# Mutating a minibinder against a TIGR03067 domain protein

The target, a TIGR03067 domain-containing protein from Planctomycetia: MRHATRLPALLLILVPCAGFLPAQESAAGKNDEATLRAQAGTWAAVSFRRDGKETPADIVRTITRTVEGDHVVWKRDGKSFAGTNLVLGVQTIGGKGVKTIDVLPDGGPSKGKRVLGIYKQDGDELTLCMADPDKPRPTSFEAEPGSHQTLMVFRRQNSD

The starting design, an 81-residue minibinder: MEKRFRLRVKSSEGERDFLVTAKFFEEDGETKAKFYHEDLETGDVSELRPEYSEDEVDEVAQGYKRMYSMLYGDDVELVEL

The site included the target's strand residues Phe48, Arg50, Ile63, Trp74, Arg76 and Phe81, a loop around Lys53, and a helix bearing Asp58 and Ile59. The binder met it with a helix and neighbouring strands and loops. Nothing here was made or tested, so all structures and binding effects are predictions.

## Glu59 to Arg

Changing the binder's Glu59 to Arg was predicted to diminish binding. This helix residue had only grazed target Glu54 and Pro56, and arginine grazed just Pro56. Elsewhere, binder Ser46 lost its hydrogen bond and packing with target Asp77. The local contacts did not explain the loss.

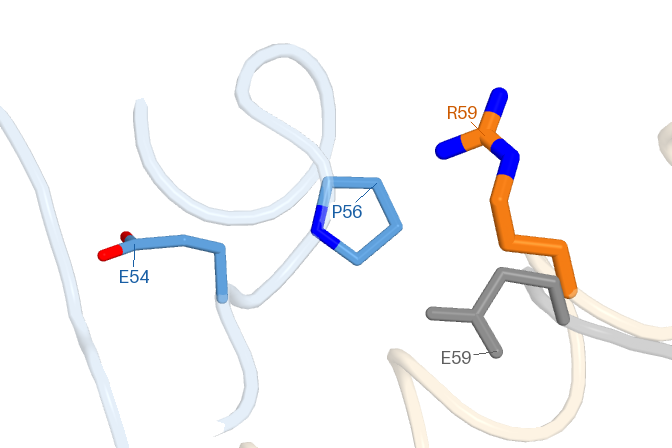
Glu59 to Arg near target Glu54 and Pro56, with the old side chain gray, the new one orange and target residues blue. Throughout, dashed lines are the polar contacts of just the one model drawn; the discussion ignores those that don't recur across predictions.

## Glu47 to Val and Leu71 to Ser

Glu47 to Val with Leu71 to Ser gave a predicted loss. Strand position 47 had no steady target contact in either form. On the helix, Leu71 had rested against target Phe81 and made a backbone hydrogen bond to Ser110, whereas serine only brushed Ser110. The small polar side chain probably left the aromatic ring uncovered.

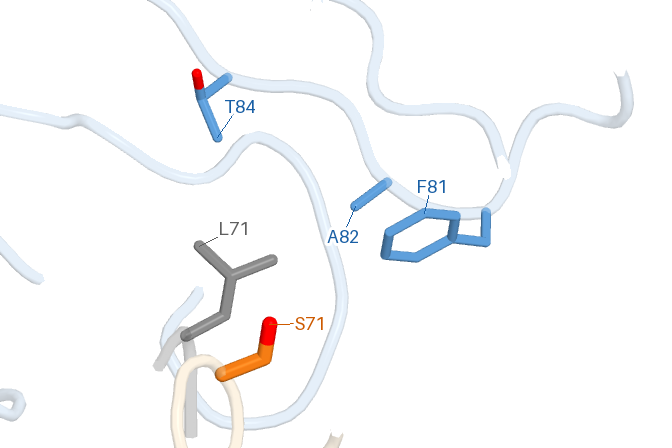
Leu71 to Ser, with target Phe81, Ala82 and Thr84.

## Arg66 to Met

The Arg66 to Met variant was a poorer predicted binder. Methionine kept this helix position's packing against target Arg50 and Lys53 and added Thr55, but lost the hydrogen bond to the Glu54 backbone. Binder Ser69 also lost its backbone bond to target Arg50. Extra packing apparently could not replace these polar contacts.

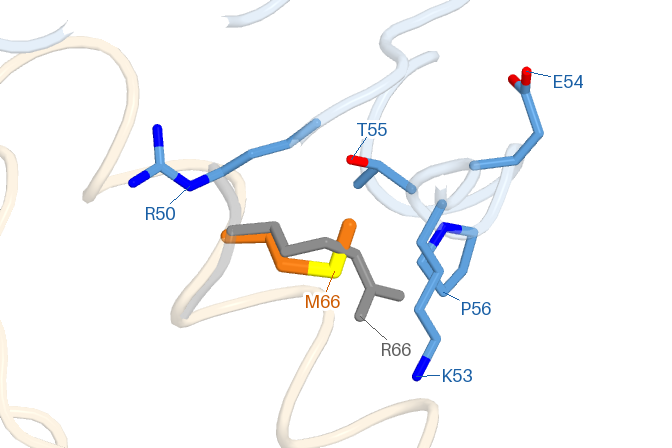
Arg66 to Met beside target Arg50, Lys53, Glu54 and Thr55.

## Leu71 to Lys and Asp74 to Pro

Together, Leu71 to Lys and Asp74 to Pro were predicted to diminish binding sharply, and the binder could not be placed reliably. Loop residue Asp74 had sat near the like-charged target Asp132, so removing it might have helped. However, lysine put a charge where leucine had covered target Phe81, and proline restricts the backbone. Either could have been responsible.

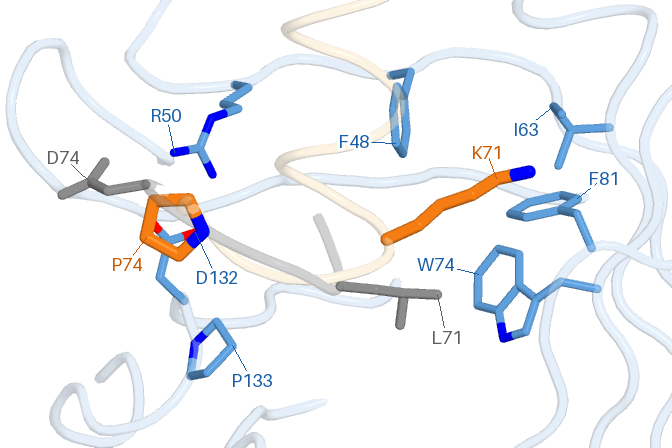
Leu71 to Lys and Asp74 to Pro laid onto the earlier design's pose, with target Trp74, Phe81 and Asp132.

## Ser69 to Lys and Tyr72 to Phe

A predicted loss followed the helix mutations Ser69 to Lys and Tyr72 to Phe. Phenylalanine lay against target Pro109 just as tyrosine had. Lysine still touched target Arg50, but serine's backbone hydrogen bond to it was gone and the positive charges now sat close together, which made repulsion a plausible cause.

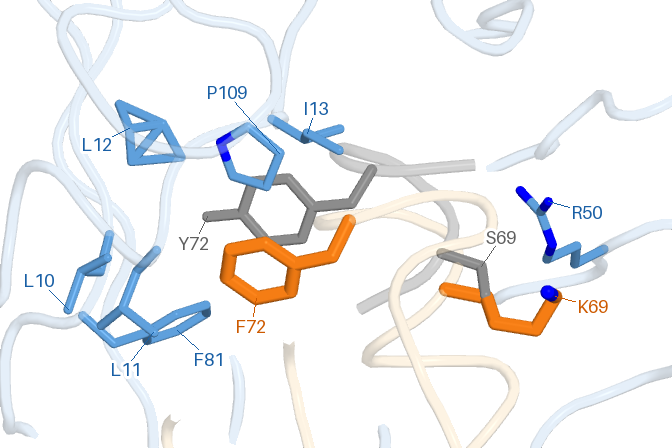
Ser69 to Lys and Tyr72 to Phe, with target Arg50, Phe81 and Pro109.

## Gly63 to Ala and Ser69 to Thr

Gly63 to Ala plus Ser69 to Thr produced a poorer predicted binder. Like glycine, alanine only skimmed target Thr55, Pro56 and Ile59. Threonine kept the packing on target Arg50 without the backbone hydrogen bond, and binder Arg66 lost its bond to target Glu54. Even these small additions may have nudged the helix out of place.

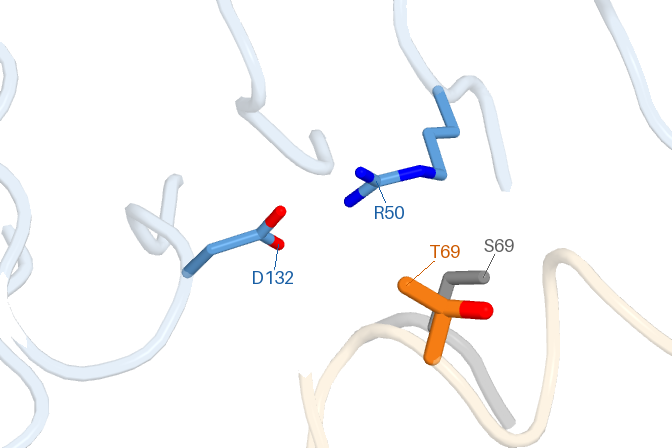
Ser69 to Thr, with target Arg50 and Asp132.

## Arg66 to Asn and Met67 to Leu

Arg66 to Asn with Met67 to Leu was predicted to boost binding. Asparagine retained only the packing on target Arg50. Methionine had touched target Ile59, Ile63 and Arg76, while leucine settled against Phe48 and Ile63. Its branched side chain may have fitted that hydrophobic patch better, though the paired change left the credit uncertain. Both mutations were carried forward.

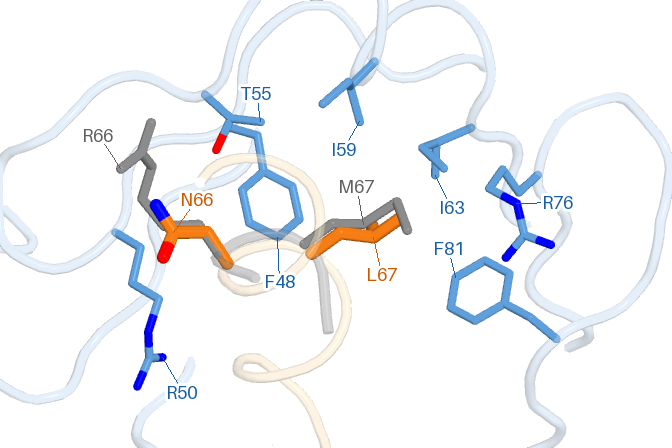
Arg66 to Asn and Met67 to Leu, with target Phe48, Arg50, Ile63 and Arg76.

## Met70 to Tyr and Leu71 to Phe

Met70 to Tyr and Leu71 to Phe brought a predicted gain over the best design so far. Tyrosine kept methionine's contacts with target Phe48, Thr150 and Met152, and exchanged Trp74 for Met130. Leu71 had by then held only its backbone bond to target Ser110, whereas phenylalanine lay against Trp74 and Phe81. Broad rings probably suited this largely nonpolar surface.

The pose also shifted. Binder Asn66 left target Arg50 and hydrogen-bonded to Thr55 and the Lys53 backbone, and the backbone of binder Gly63 bonded to target Thr55. Both mutations were kept.

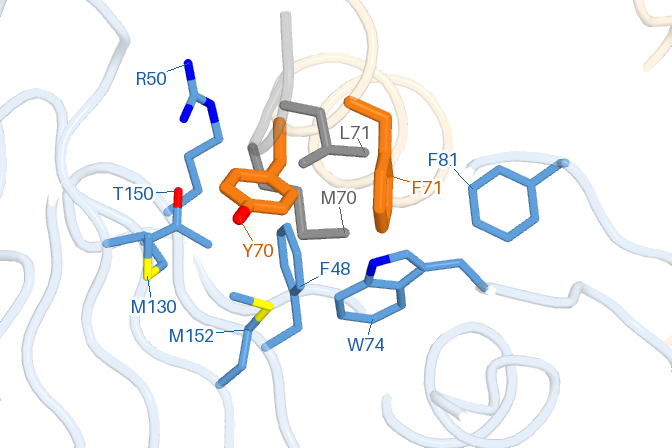
Met70 to Tyr and Leu71 to Phe, with target Phe48, Trp74, Phe81, Met130 and Met152.

## Asp44 to Glu

Asp44 to Glu left predicted binding essentially unchanged. The longer strand residue still touched target Lys79 but no longer formed a salt bridge with it, suggesting that the bridge contributed little. Aspartate stayed.

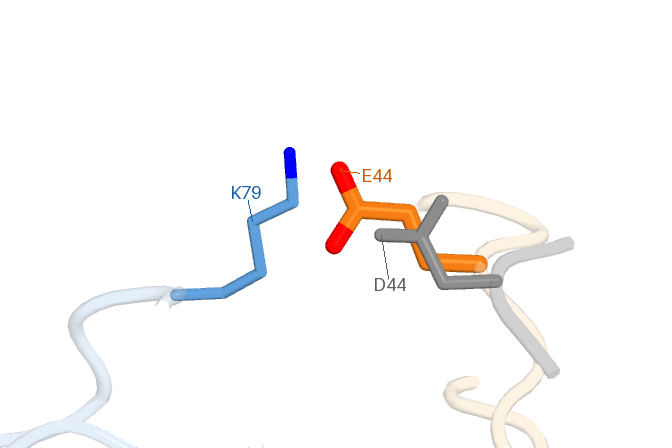
Asp44 to Glu beside target Lys79.

## Asn66 to Glu and Tyr72 to Met

Asn66 to Glu combined with Tyr72 to Met caused a large predicted loss, with no dependable pose. Tyr72 had made only glancing contact with target Phe81 and Pro109, while Asn66 had bonded to the Lys53 backbone and Thr55. Glutamate's side chain cannot donate a hydrogen bond to a backbone carbonyl, a possible cause, although methionine may have shared the blame.

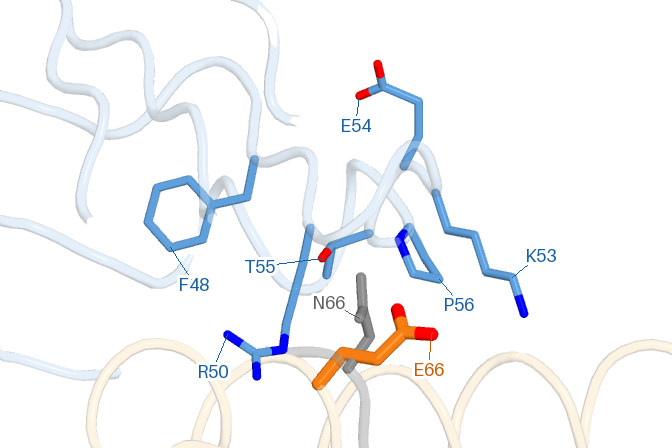
Asn66 to Glu, with target Arg50, Lys53, Glu54 and Thr55.

## Asn66 to Arg

Reverting Asn66 to Arg made little predicted difference. Arginine replaced asparagine's hydrogen bonds with one to the target's Glu54 backbone and leaned on Arg50 and Lys53, while binder Gly63 lost its bond to target Thr55. Either donor seemed to serve this loop, hinting that Leu67 had driven the earlier paired gain. Asparagine was retained.

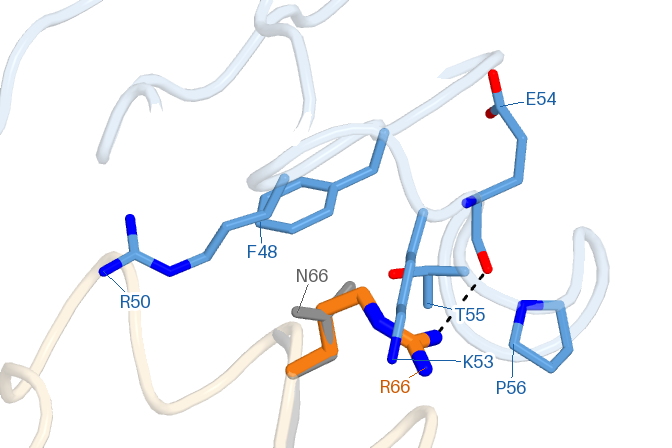
Asn66 to Arg beside target Arg50, Lys53, Glu54 and Thr55.

## Leu67 to Val and Ser69 to Glu

The variant carrying Leu67 to Val and Ser69 to Glu was a poorer predicted binder. Valine kept target Phe48 and Ile63 and added Thr55, but binder Gly63 lost its bond to that threonine. Glutamate touched target Arg50, as serine had, without forming a salt bridge. Valine's shorter reach and weaker helix preference may have mattered, as may the extra bulk at 69.

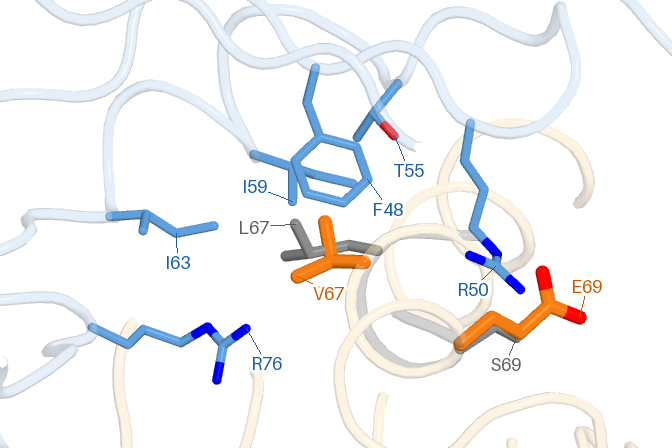
Leu67 to Val and Ser69 to Glu, with target Phe48, Arg50, Thr55 and Ile63.

## Asn66 to Asp and Ser69 to Tyr

Asn66 to Asp with Ser69 to Tyr was predicted to diminish binding greatly. Aspartate gained a salt bridge with target Lys53, but the hydrogen bonds from binder positions 63 and 66 to that loop disappeared. Tyrosine simply kept the contact with target Arg50. Charge pairing seemed a poor substitute for a donor at 66, though the large ring could also have hurt.

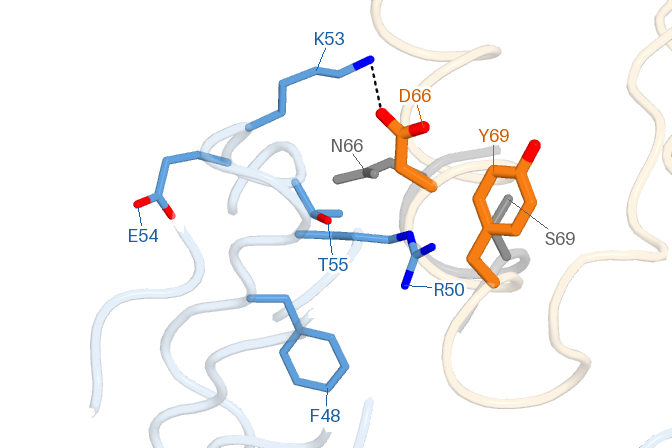
Asn66 to Asp and Ser69 to Tyr, with target Arg50, Lys53 and Thr55.

## Pro50 to Lys

Pro50 to Lys yielded a predicted gain and was carried forward. In this binder loop, proline had rested against target Asp58, whereas lysine hydrogen-bonded to it through the backbone. Proline lacks a backbone NH, so the benefit may have come from supplying one rather than from lysine's charge. Binder Leu48 also reached target Asp58, and binder Phe18 replaced His37 against target Arg76.

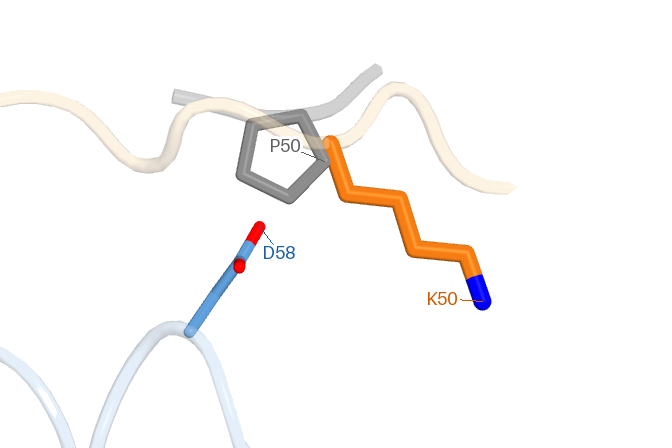
Pro50 to Lys beside target Asp58.

## His37 to Asp and Ser46 to Ile

The strand mutations His37 to Asp and Ser46 to Ile were about neutral for predicted binding and were not kept. Aspartate formed a salt bridge with target Arg76, which histidine had only brushed. Isoleucine traded serine's hydrogen bond to target Asp77 for packing on Arg76 and Asp77. Binder Asp44 lost its salt bridge and Gly63 its hydrogen bond, so gains and losses perhaps cancelled.

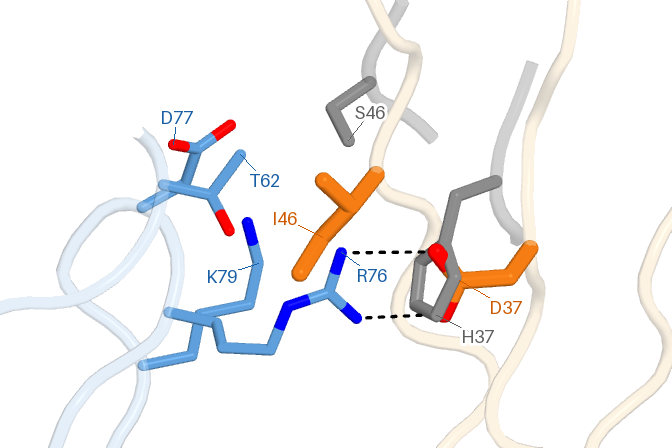
His37 to Asp and Ser46 to Ile, with target Arg76, Asp77 and Lys79.

## Asn66 to Arg and Ser69 to Lys

Pairing Asn66 to Arg with Ser69 to Lys led to a predicted loss. Arginine again bonded to the target's Glu54 backbone in place of asparagine's contacts, and lysine again brought positive charge close to target Arg50. Binder Phe18 and Tyr68 lost their packing on target Arg76. Since arginine alone had been neutral earlier, lysine was the likelier cause.

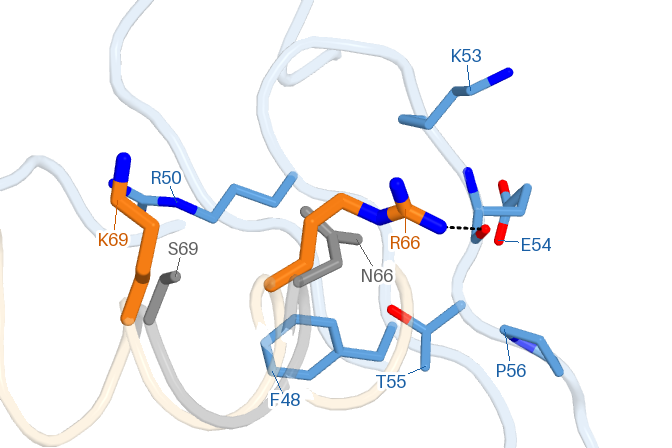
Asn66 to Arg and Ser69 to Lys, with target Arg50, Lys53 and Glu54.

## The best design overall

The best design combined Pro50 to Lys, Arg66 to Asn, Met67 to Leu, Met70 to Tyr and Leu71 to Phe. It was a far better predicted binder than the start, with a confidently modelled interface.

Its sequence: MEKRFRLRVKSSEGERDFLVTAKFFEEDGETKAKFYHEDLETGDVSELRKEYSEDEVDEVAQGYKNLYSYFYGDDVELVEL

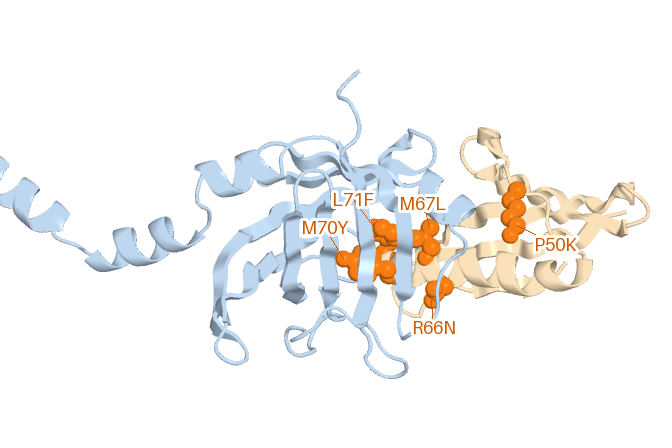
The whole final complex, with the target pale blue, the binder pale orange and the side chains that differ from the start as orange spheres.

## What this target wants from a binder

The predictions favored a hydrophobic helix face, with Leu67 against target Phe48 and Ile63, Tyr70 against Phe48, Met130, Thr150 and Met152, and Phe71 against Trp74 and Phe81. Around it, they favored a hydrogen-bond donor (Asn or Arg) at binder position 66, a small serine at 69, and a non-proline backbone at 50 able to bond to target Asp58. Binder Tyr64 on target Ile59 and Tyr68 on target Arg76 also supported the interface but were never varied, while strand positions 37, 44 and 46 tolerated the changes tried.

The models argued against methionine or an acid at 66, polar or charged residues at 71, and anything larger than serine at 69, particularly lysine beside target Arg50. Most of these warnings came from paired mutations, so the blame on any one residue remained an inference.